# Mutating a nanobody against a bacterial transcriptional regulator

The target is a transcriptional regulatory protein from Alphaproteobacteria, possibly a single domain of it: MSRLIALMRERHAENLSLDQLAGLAGLTSFQLIGLFKRTVGLTPHAYLVHIRLNAACHFLRRGHSLADSALAAGFCDQAALNKHFRRCYGITPLQFAQAVRAG

The starting binder is a nanobody (VHH): EVQLVESGGGLVQPGGSLRLSCAASGSIYRIIAMAWYRQAPGKGRELVAGIESNGKKYYADSVKGRFTISRDNAKNTLYLQMNSLRPEDTAVYYCAFLMQDREYGDYYIYWGQGTLVTVSS

Predicted complex (target, then binder):
């Protein structure tokens, strides 16, 4: 499990499908979901999204544009960043960037 | 909204056969895997057989050679052919579909209500 988590953190900008992750772990897809939820508390996709959101926050704090931050974090575009950011944090990436820059 | 409906359970003598079906309906985007689980009285729910989206099948050792999992992707239907049934196969059988939602890409497991299989003289 920890090797899989390390891989996901290292390669968070890549498309890591459930099939690929399950194969690397030597598990069925059902087994991977169950084990990952028990150990991490999230599905593999939800965990990957959180890693990507943290990376986006890092780029936003450093003054990068919303579009550049989305791509650098591993989202396919700014719209994808906005959608997941709002769902997980309750505010937009623009609101976050404005708050941390106004300091 | 996804609903799973199992059918085909019943009472059968040892050595007999049953065929279970599980039909999925509703808003189905992407099915990642499908499986049959069972739960005997006083026991935990255990895997019986599964099939990944790529067609790879797997079975519990206790049923290997006797049970065959199959699917009809056009009908979103999962099957379990159970041959050479034994009293220890008595359980409530549940189908499970692991699906990815379209909007956020999250994974969800949907369960049927279960169908009782009793193997007894």
């Amino acid at each position: 499990m920890s090797r899989l988590i390390a891989l996901m953190r290292e390669r968070h900008a890549e498309n890591l499908s459930l099939d690929q992750l399950a194969g690397l772990a030597g598990l069925t897809s059902f087994q991977l979901i169950g084990l990952f939820k028990r150990t991490v508390g999230l599905t593999p996709h939800a965990y990957l999204v959180h890693i990507r959101l943290n990376a986006a926050c890092h780029f936003l704090r450093r003054g990068h544009s919303l579009a550049d931050s989305a791509l650098a974090a591993g989202f396919c575009d700014q719209a994808a960043l906005n959608k997941h950011f709002r769902r997980c944090y309750g505010i937009t990436p623009l609101q976050f960037a404005q708050a941390v820059r106004a300091g | 909204e996804v609903q799973l409906v199992e059918s085909g359970g019943g009472l059968v003598q040892p050595g007999g056969s049953l065929r279970l079906s599980c039909a999925a309906s509703g808003s189905i985007y992407r099915i990642i895997a499908m499986a049959w689980y069972r739960q005997a009285p006083g026991k935990g729910r255990e895997l019986v057989a599964g099939i990944e989206s790529n067609g790879k099948k797997y079975y519990a050792d206790s049923v290997k050679g006797r049970f065959t999992i199959s699917r009809d992707n056009a009908k979103n239907t999962l099957y379990l052919q159970m041959n050479s049934l034994r009293p220890e196969d008595t359980a409530v059988y549940y189908c499970a579909f692991l699906m990815q939602d379209r909007e956020y890409g999250d994974y969800y497991i949907y369960w049927g209500q279960g169908t009782l299989v009793t193997v007894s003289s």

The site comprises target residues L18, D19, S29, F30, I33, P44, H45, A46, K83, H84 and R87 in helices, with T28 and T43 in loops. All three nanobody binding loops, CDR1, CDR2 and CDR3, reach it. Numbering runs sequentially along each chain and follows no antibody scheme.

Every structure here, and every gain, loss or neutral effect, is a computational estimate rather than a measurement. Each variant mutates the reference, meaning the best design so far, and is compared with it.

## Variant 1: Y107E

After Y107E in CDR3, does the binder hold the target more or less avidly?

Prediction: More avidly, it seems.

The tyrosine lies against target L18, I33, T43 and H45 and hydrogen-bonds to the L18 backbone. Glutamate gives up L18, keeps the other neighbours, and forms hydrogen bonds to T43 and the H45 backbone. Its carboxylate probably suits these polar groups better than the ring does. Y107E enters the reference.

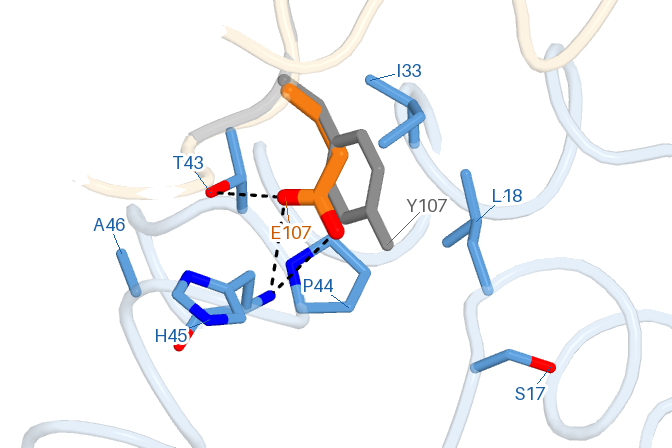
Y107E near target L18, I33, T43 and H45, with the old side chain gray, the new one orange and target residues blue. These views use one predicted model apiece and draw its polar contacts as dashes; a bond that most other predictions lack is treated as absent in the text.

## Variant 2: Y104F

Would Y104F, in CDR3, bind better or worse than the reference?

Prediction: Neither; about the same.

Both rings rest against target K83, H84 and R87, and the residue's backbone hydrogen-bonds to target H45 either way. The tyrosine hydroxyl appears dispensable. The reference keeps Y104.

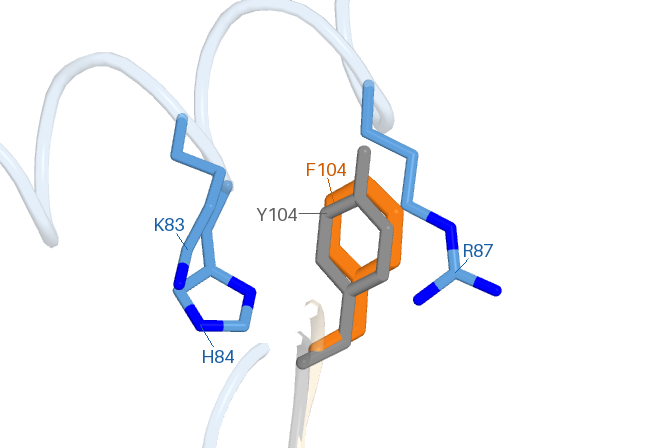
Y104F beside target K83, H84 and R87.

## Variant 3: L98F

Is binding increased, decreased or unchanged by L98F in CDR3?

Prediction: Decreased, by a large margin.

Leucine nestles among target L18, S29, F30 and I33, whereas phenylalanine reaches only F30 and I33. Binder A96 and I109 also lose F30, although binder L47 now meets it and D106 gains a hydrogen bond to target H45. The bulky ring probably disturbs a closely fitted hydrophobic cluster. L98 stays.

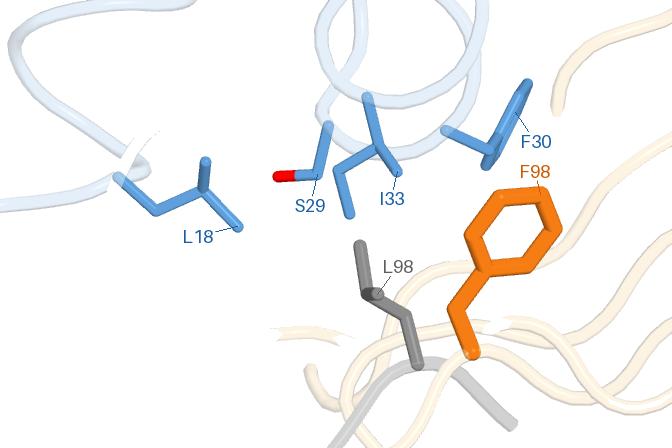
L98F among target L18, S29, F30 and I33.

## Variant 4: Y104W

Which better describes Y104W: a stronger binder than the reference, or a weaker one?

Prediction: Neither; it binds equivalently.

Tryptophan covers target K83, H84 and R87 as tyrosine does, and the backbone bond to H45 survives. This CDR3 position seems to have room for a larger ring, but the extra surface finds no new partner. Y104 stays.

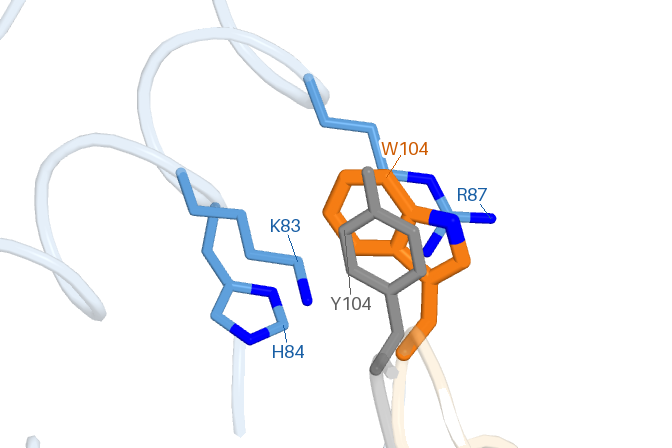
Y104W against target K83, H84 and R87.

## Variant 5: A35D

Does A35D, in CDR1, leave the binder's affinity intact?

Prediction: No, affinity drops sharply.

The alanine methyl touches target F30. With aspartate, the complex cannot be modelled reliably, so its new contacts are unknown. A likely cause is the cost of burying a larger, charged group beside a hydrophobic ring. A35 stays.

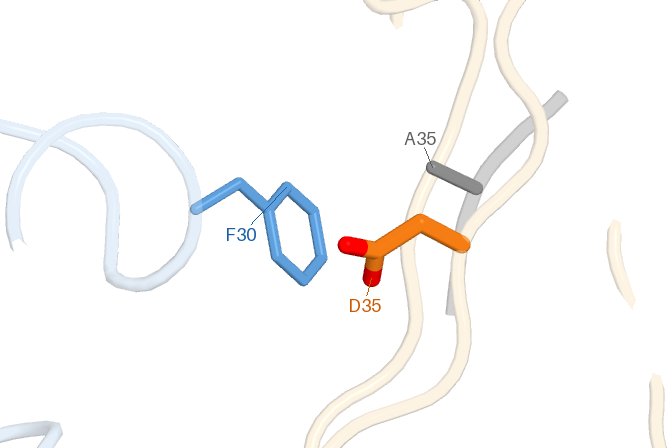
A35D and target F30.

## Variant 6: E107P

True or false: E107P binds less tightly than the reference does.

Prediction: True, it binds less tightly.

Proline still touches target I33 and T43, but it loses contact with H45 along with the hydrogen bonds to T43 and the H45 backbone. Its ring has no polar group to replace the carboxylate, which supports the idea that those bonds matter. It may also constrain CDR3. E107 stays.

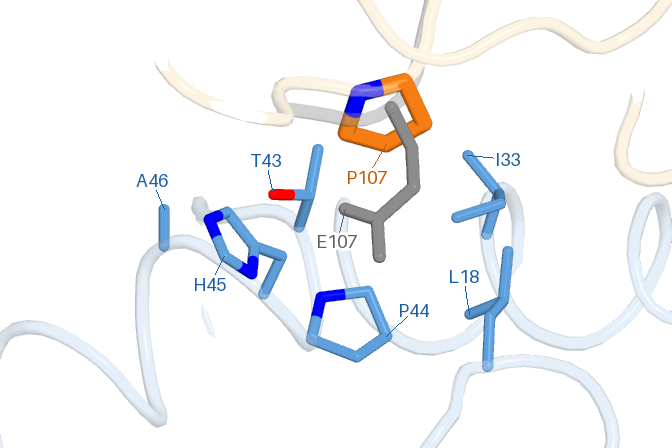
E107P near target I33, T43 and H45.

## Variant 7: M34L

Does M34L, in CDR1, make binding more or less avid?

Prediction: Apparently neither; binding looks unchanged.

Methionine only grazes target F30, and so does leucine. Exchanging hydrophobic side chains of similar size probably matters little where the contact is so marginal. M34 stays.

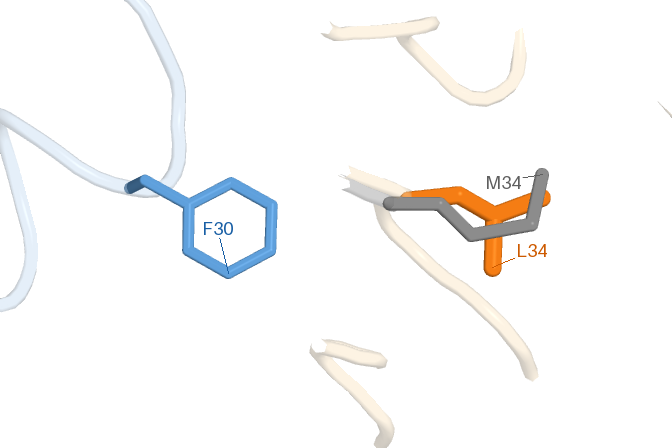
M34L near target F30.

## Variant 8: L98E

Would L98E bind better or worse than the reference?

Prediction: Far worse than the reference.

Glutamate keeps target S29, F30 and I33 but loses L18. It also brings a charge into the largely nonpolar centre of the site, with no hydrogen bond or salt bridge to the target in return. Shedding water from that carboxylate is probably costly. L98 stays.

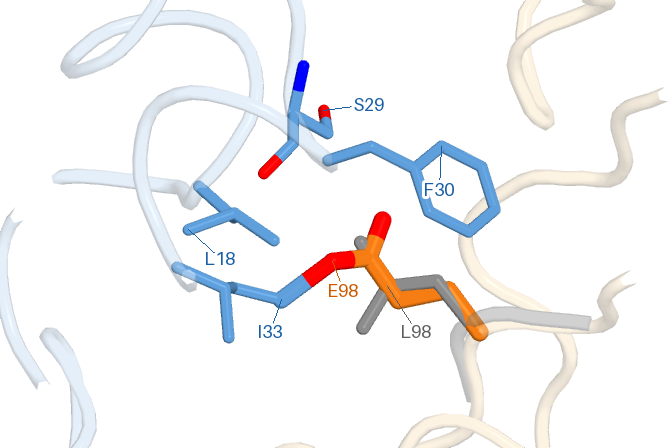
L98E among target L18, S29, F30 and I33.

## Variant 9: D106P

Classify the effect of D106P, in CDR3, as increased, decreased or unchanged binding.

Prediction: Greatly decreased.

Aspartate forms a salt bridge with target R87, while proline merely brushes H45. The backbone hydrogen bonds from binder E103 to target K83 and from binder Y104 to target H45 also disappear, suggesting that proline reshapes the loop. A new bond from binder S53 to target D19 does not compensate. D106 stays.

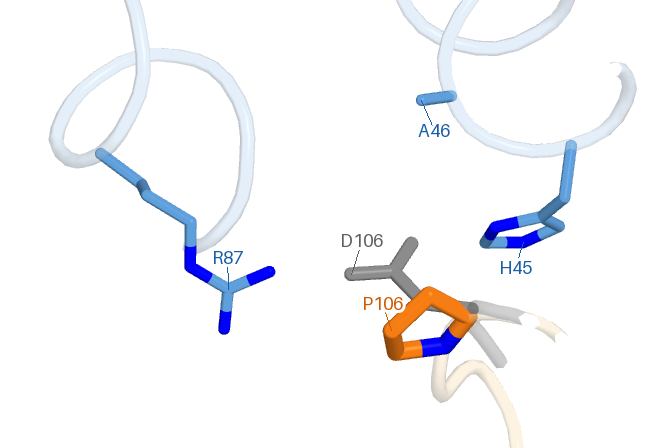
D106P near target H45, A46 and R87.

## Variant 10: G105D

Is G105D, in CDR3, a stronger binder than the reference or a weaker one?

Prediction: Neither; the two are about equivalent.

Glycine hydrogen-bonds to target H45 through its backbone. Aspartate preserves that bond and adds some contact with H45, to no evident benefit. The loop apparently does not need glycine's flexibility here. The reference keeps G105.

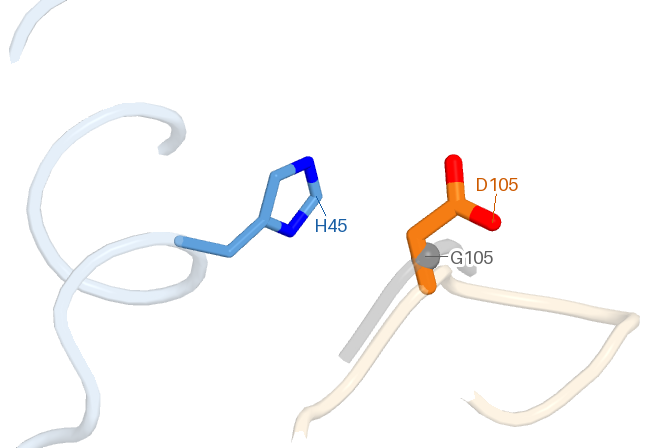
G105D beside target H45.

## Variant 11: D106R

Does affinity survive D106R intact?

Prediction: No, affinity drops.

The salt bridge to target R87 gives way to a pair of positive charges close together, so repulsion is the likely cause. The predicted loss is smaller than with proline, perhaps because arginine spares the neighbouring backbone bonds. D106 stays.

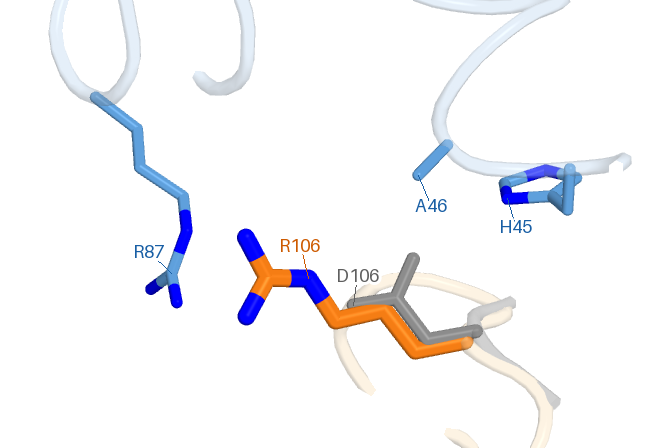
D106R near target H45, A46 and R87.

## Variant 12: L98I

True or false: L98I binds less tightly than the reference does.

Prediction: False; it binds more tightly.

Isoleucine meets target L18, S29, F30 and I33, just as leucine does. Elsewhere, binder S53 gains a hydrogen bond to target D19, and binder E107 reaches target L18. Moving the branch point may settle the interface better while avoiding phenylalanine's bulk and glutamate's charge. L98I joins Y107E in the reference.

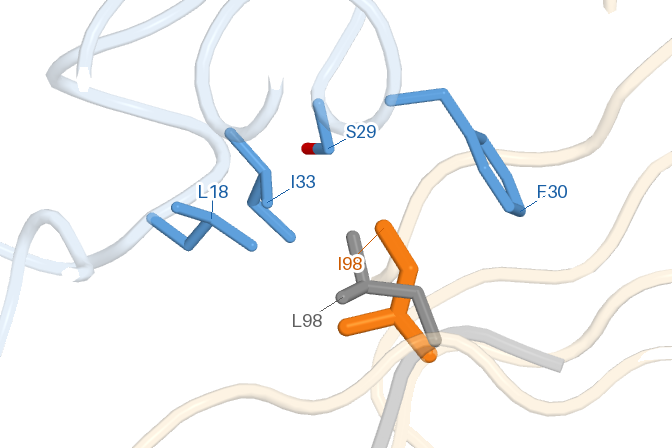
L98I among target L18, S29, F30 and I33.

## Variant 13: E52Y

After E52Y in CDR2, is the target bound more or less avidly?

Prediction: Less avidly, it seems.

Glutamate sits against target S29 and hydrogen-bonds to both its side chain and its backbone. Tyrosine loses all of this and only skims D19. Binder S53 gains a backbone hydrogen bond to target D19, but the carboxylate's hold on S29 appears to be worth more. E52 stays.

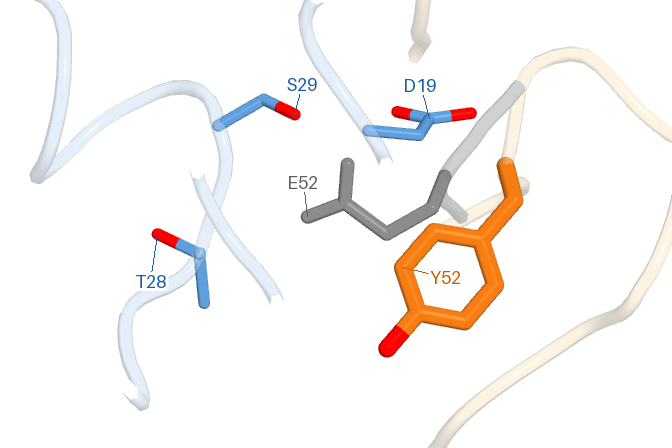
E52Y near target D19, T28 and S29.

## Variant 14: M34T

Would M34T bind better or worse than the reference?

Prediction: Neither; much the same.

Threonine is smaller and more polar than methionine, yet has the same glancing contact with target F30. Together with M34L, this suggests that the side chain here does little at the interface. M34 stays.

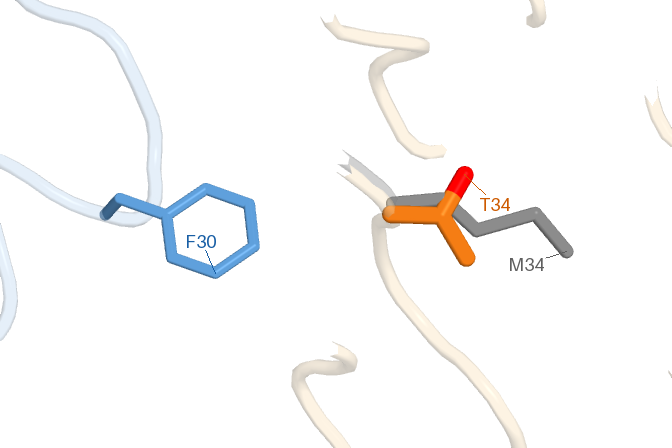
M34T near target F30.

## Variant 15: S53L

Is binding increased, decreased or unchanged by S53L in CDR2?

Prediction: Essentially unchanged.

Serine hydrogen-bonds to target D19, while leucine makes only faint contact with it. The bond seems expendable, perhaps because water can replace it. That argues against crediting it for the predicted gain from L98I. The reference keeps S53.

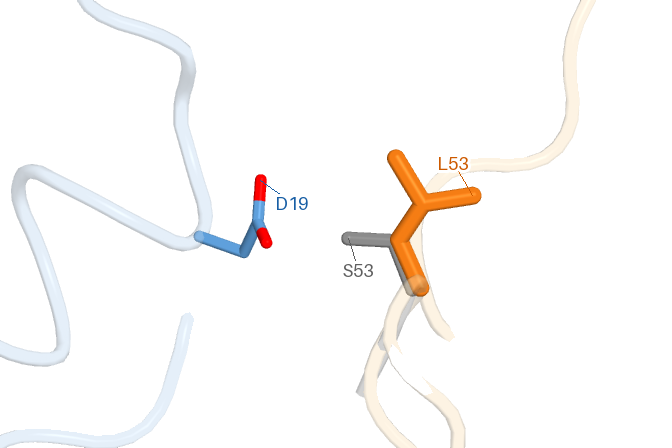
S53L beside target D19.

## Variant 16: E107Y

Which better describes E107Y, a return to the starting residue: a stronger binder than the reference, or a weaker one?

Prediction: A much weaker one.

Tyrosine keeps target L18 and H45, but loses I33 and the hydrogen bonds to T43 and the H45 backbone. Glutamate is thus favored with either leucine or isoleucine at binder position 98, probably for its polar bonds. E107 stays.

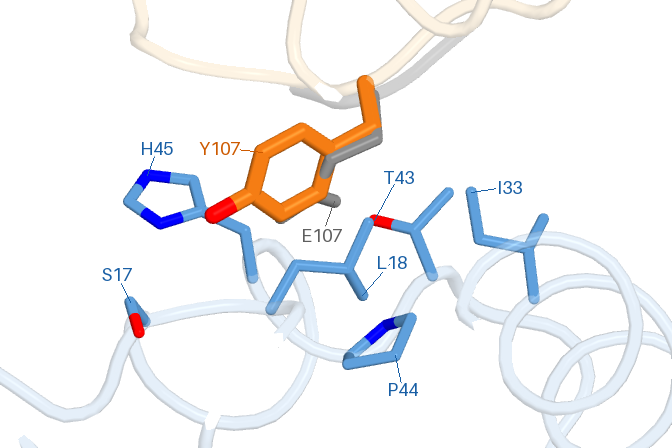
E107Y near target L18, I33, T43 and H45.

## Variant 17: Y104F

With I98 now in the reference, does Y104F leave affinity intact?

Prediction: Yes, affinity is essentially intact.

Phenylalanine again retains the contacts with target K83, H84 and R87 and the backbone bond to H45. Any of the aromatic rings tried seems able to cover these long or flat side chains. Y104 stays.

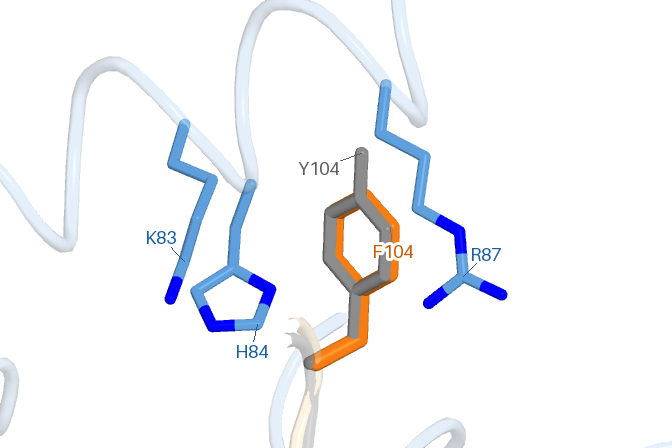
Y104F against target K83, H84 and R87.

## Variant 18: I32L

True or false: I32L, in CDR1, binds less tightly than the reference does.

Prediction: False; binding is tighter.

Both isomers make hydrophobic contact with target L18, and the only new contact is between binder E107 and target P44. A subtle improvement in fit is plausible, though the contacts do not fully explain the result. I32L enters the reference.

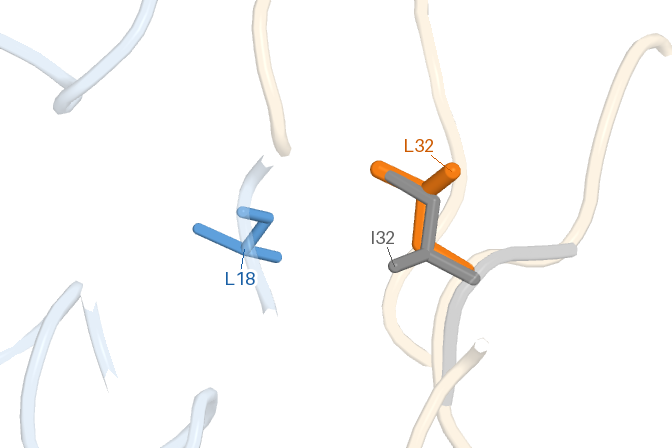
I32L beside target L18.

## Variant 19: D106P

With L32 and I98 in place, does D106P make binding more or less avid?

Prediction: Much less avid, it seems.

The salt bridge to target R87 goes, and proline only grazes T43 and A46. Binder E103 and Y104 again lose their backbone bonds, Y104 leaves target K83, and binder R102 comes near the like-charged R87. Binder E107 adds contact with target T43 and a hydrogen bond to H45, but these do not offset what looks like a distorted loop. D106 stays.

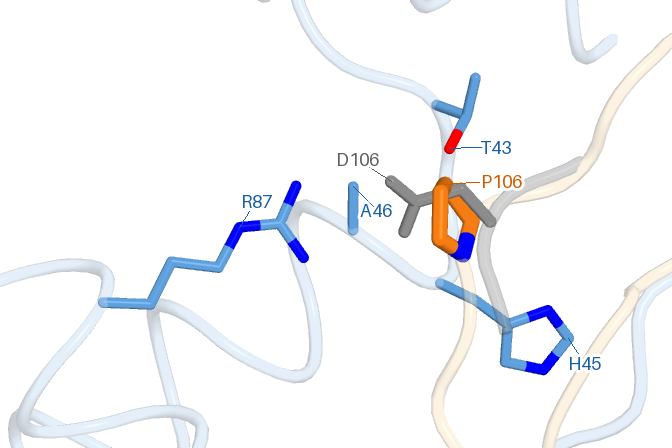
D106P near target T43, H45, A46 and R87.

## The final design

The best design overall carries I32L/L98I/Y107E. It is predicted to bind far better than the starting nanobody, and its interface is modelled with confidence.

Final sequence: EVQLVESGGGLVQPGGSLRLSCAASGSIYRILAMAWYRQAPGKGRELVAGIESNGKKYYADSVKGRFTISRDNAKNTLYLQMNSLRPEDTAVYYCAFIMQDREYGDEYIYWGQGTLVTVSS

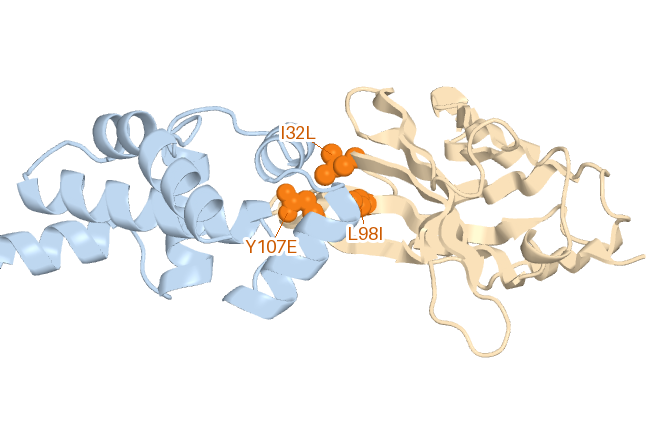
The whole final complex, with the target pale blue, the binder pale orange and the side chains that differ from the start as orange spheres.

## What this target wants from a binder

The predictions favor a closely fitted, nonpolar surface over target L18, F30 and I33. Binder A33, A35, A96, I98, I109 and framework residue Y37 surround F30, while L32 covers L18. Branching matters: isoleucine is preferred at binder position 98 and leucine at 32.

Around this core, the predictions favor acidic side chains with specific partners. Binder E52 bonds to target S29, E107 to target T43 and the H45 backbone, and D106 to target R87. An aromatic residue at binder position 104 covers target K83, H84 and R87, with tyrosine, phenylalanine and tryptophan serving about equally. Positions 34, 53 and 105 tolerate the substitutions tried.

The changes to avoid, on these predictions, are a negative charge at binder position 35 or 98, a bulky ring at 98, tyrosine at 52 or 107, a positive charge at 106, and proline at 106 or 107.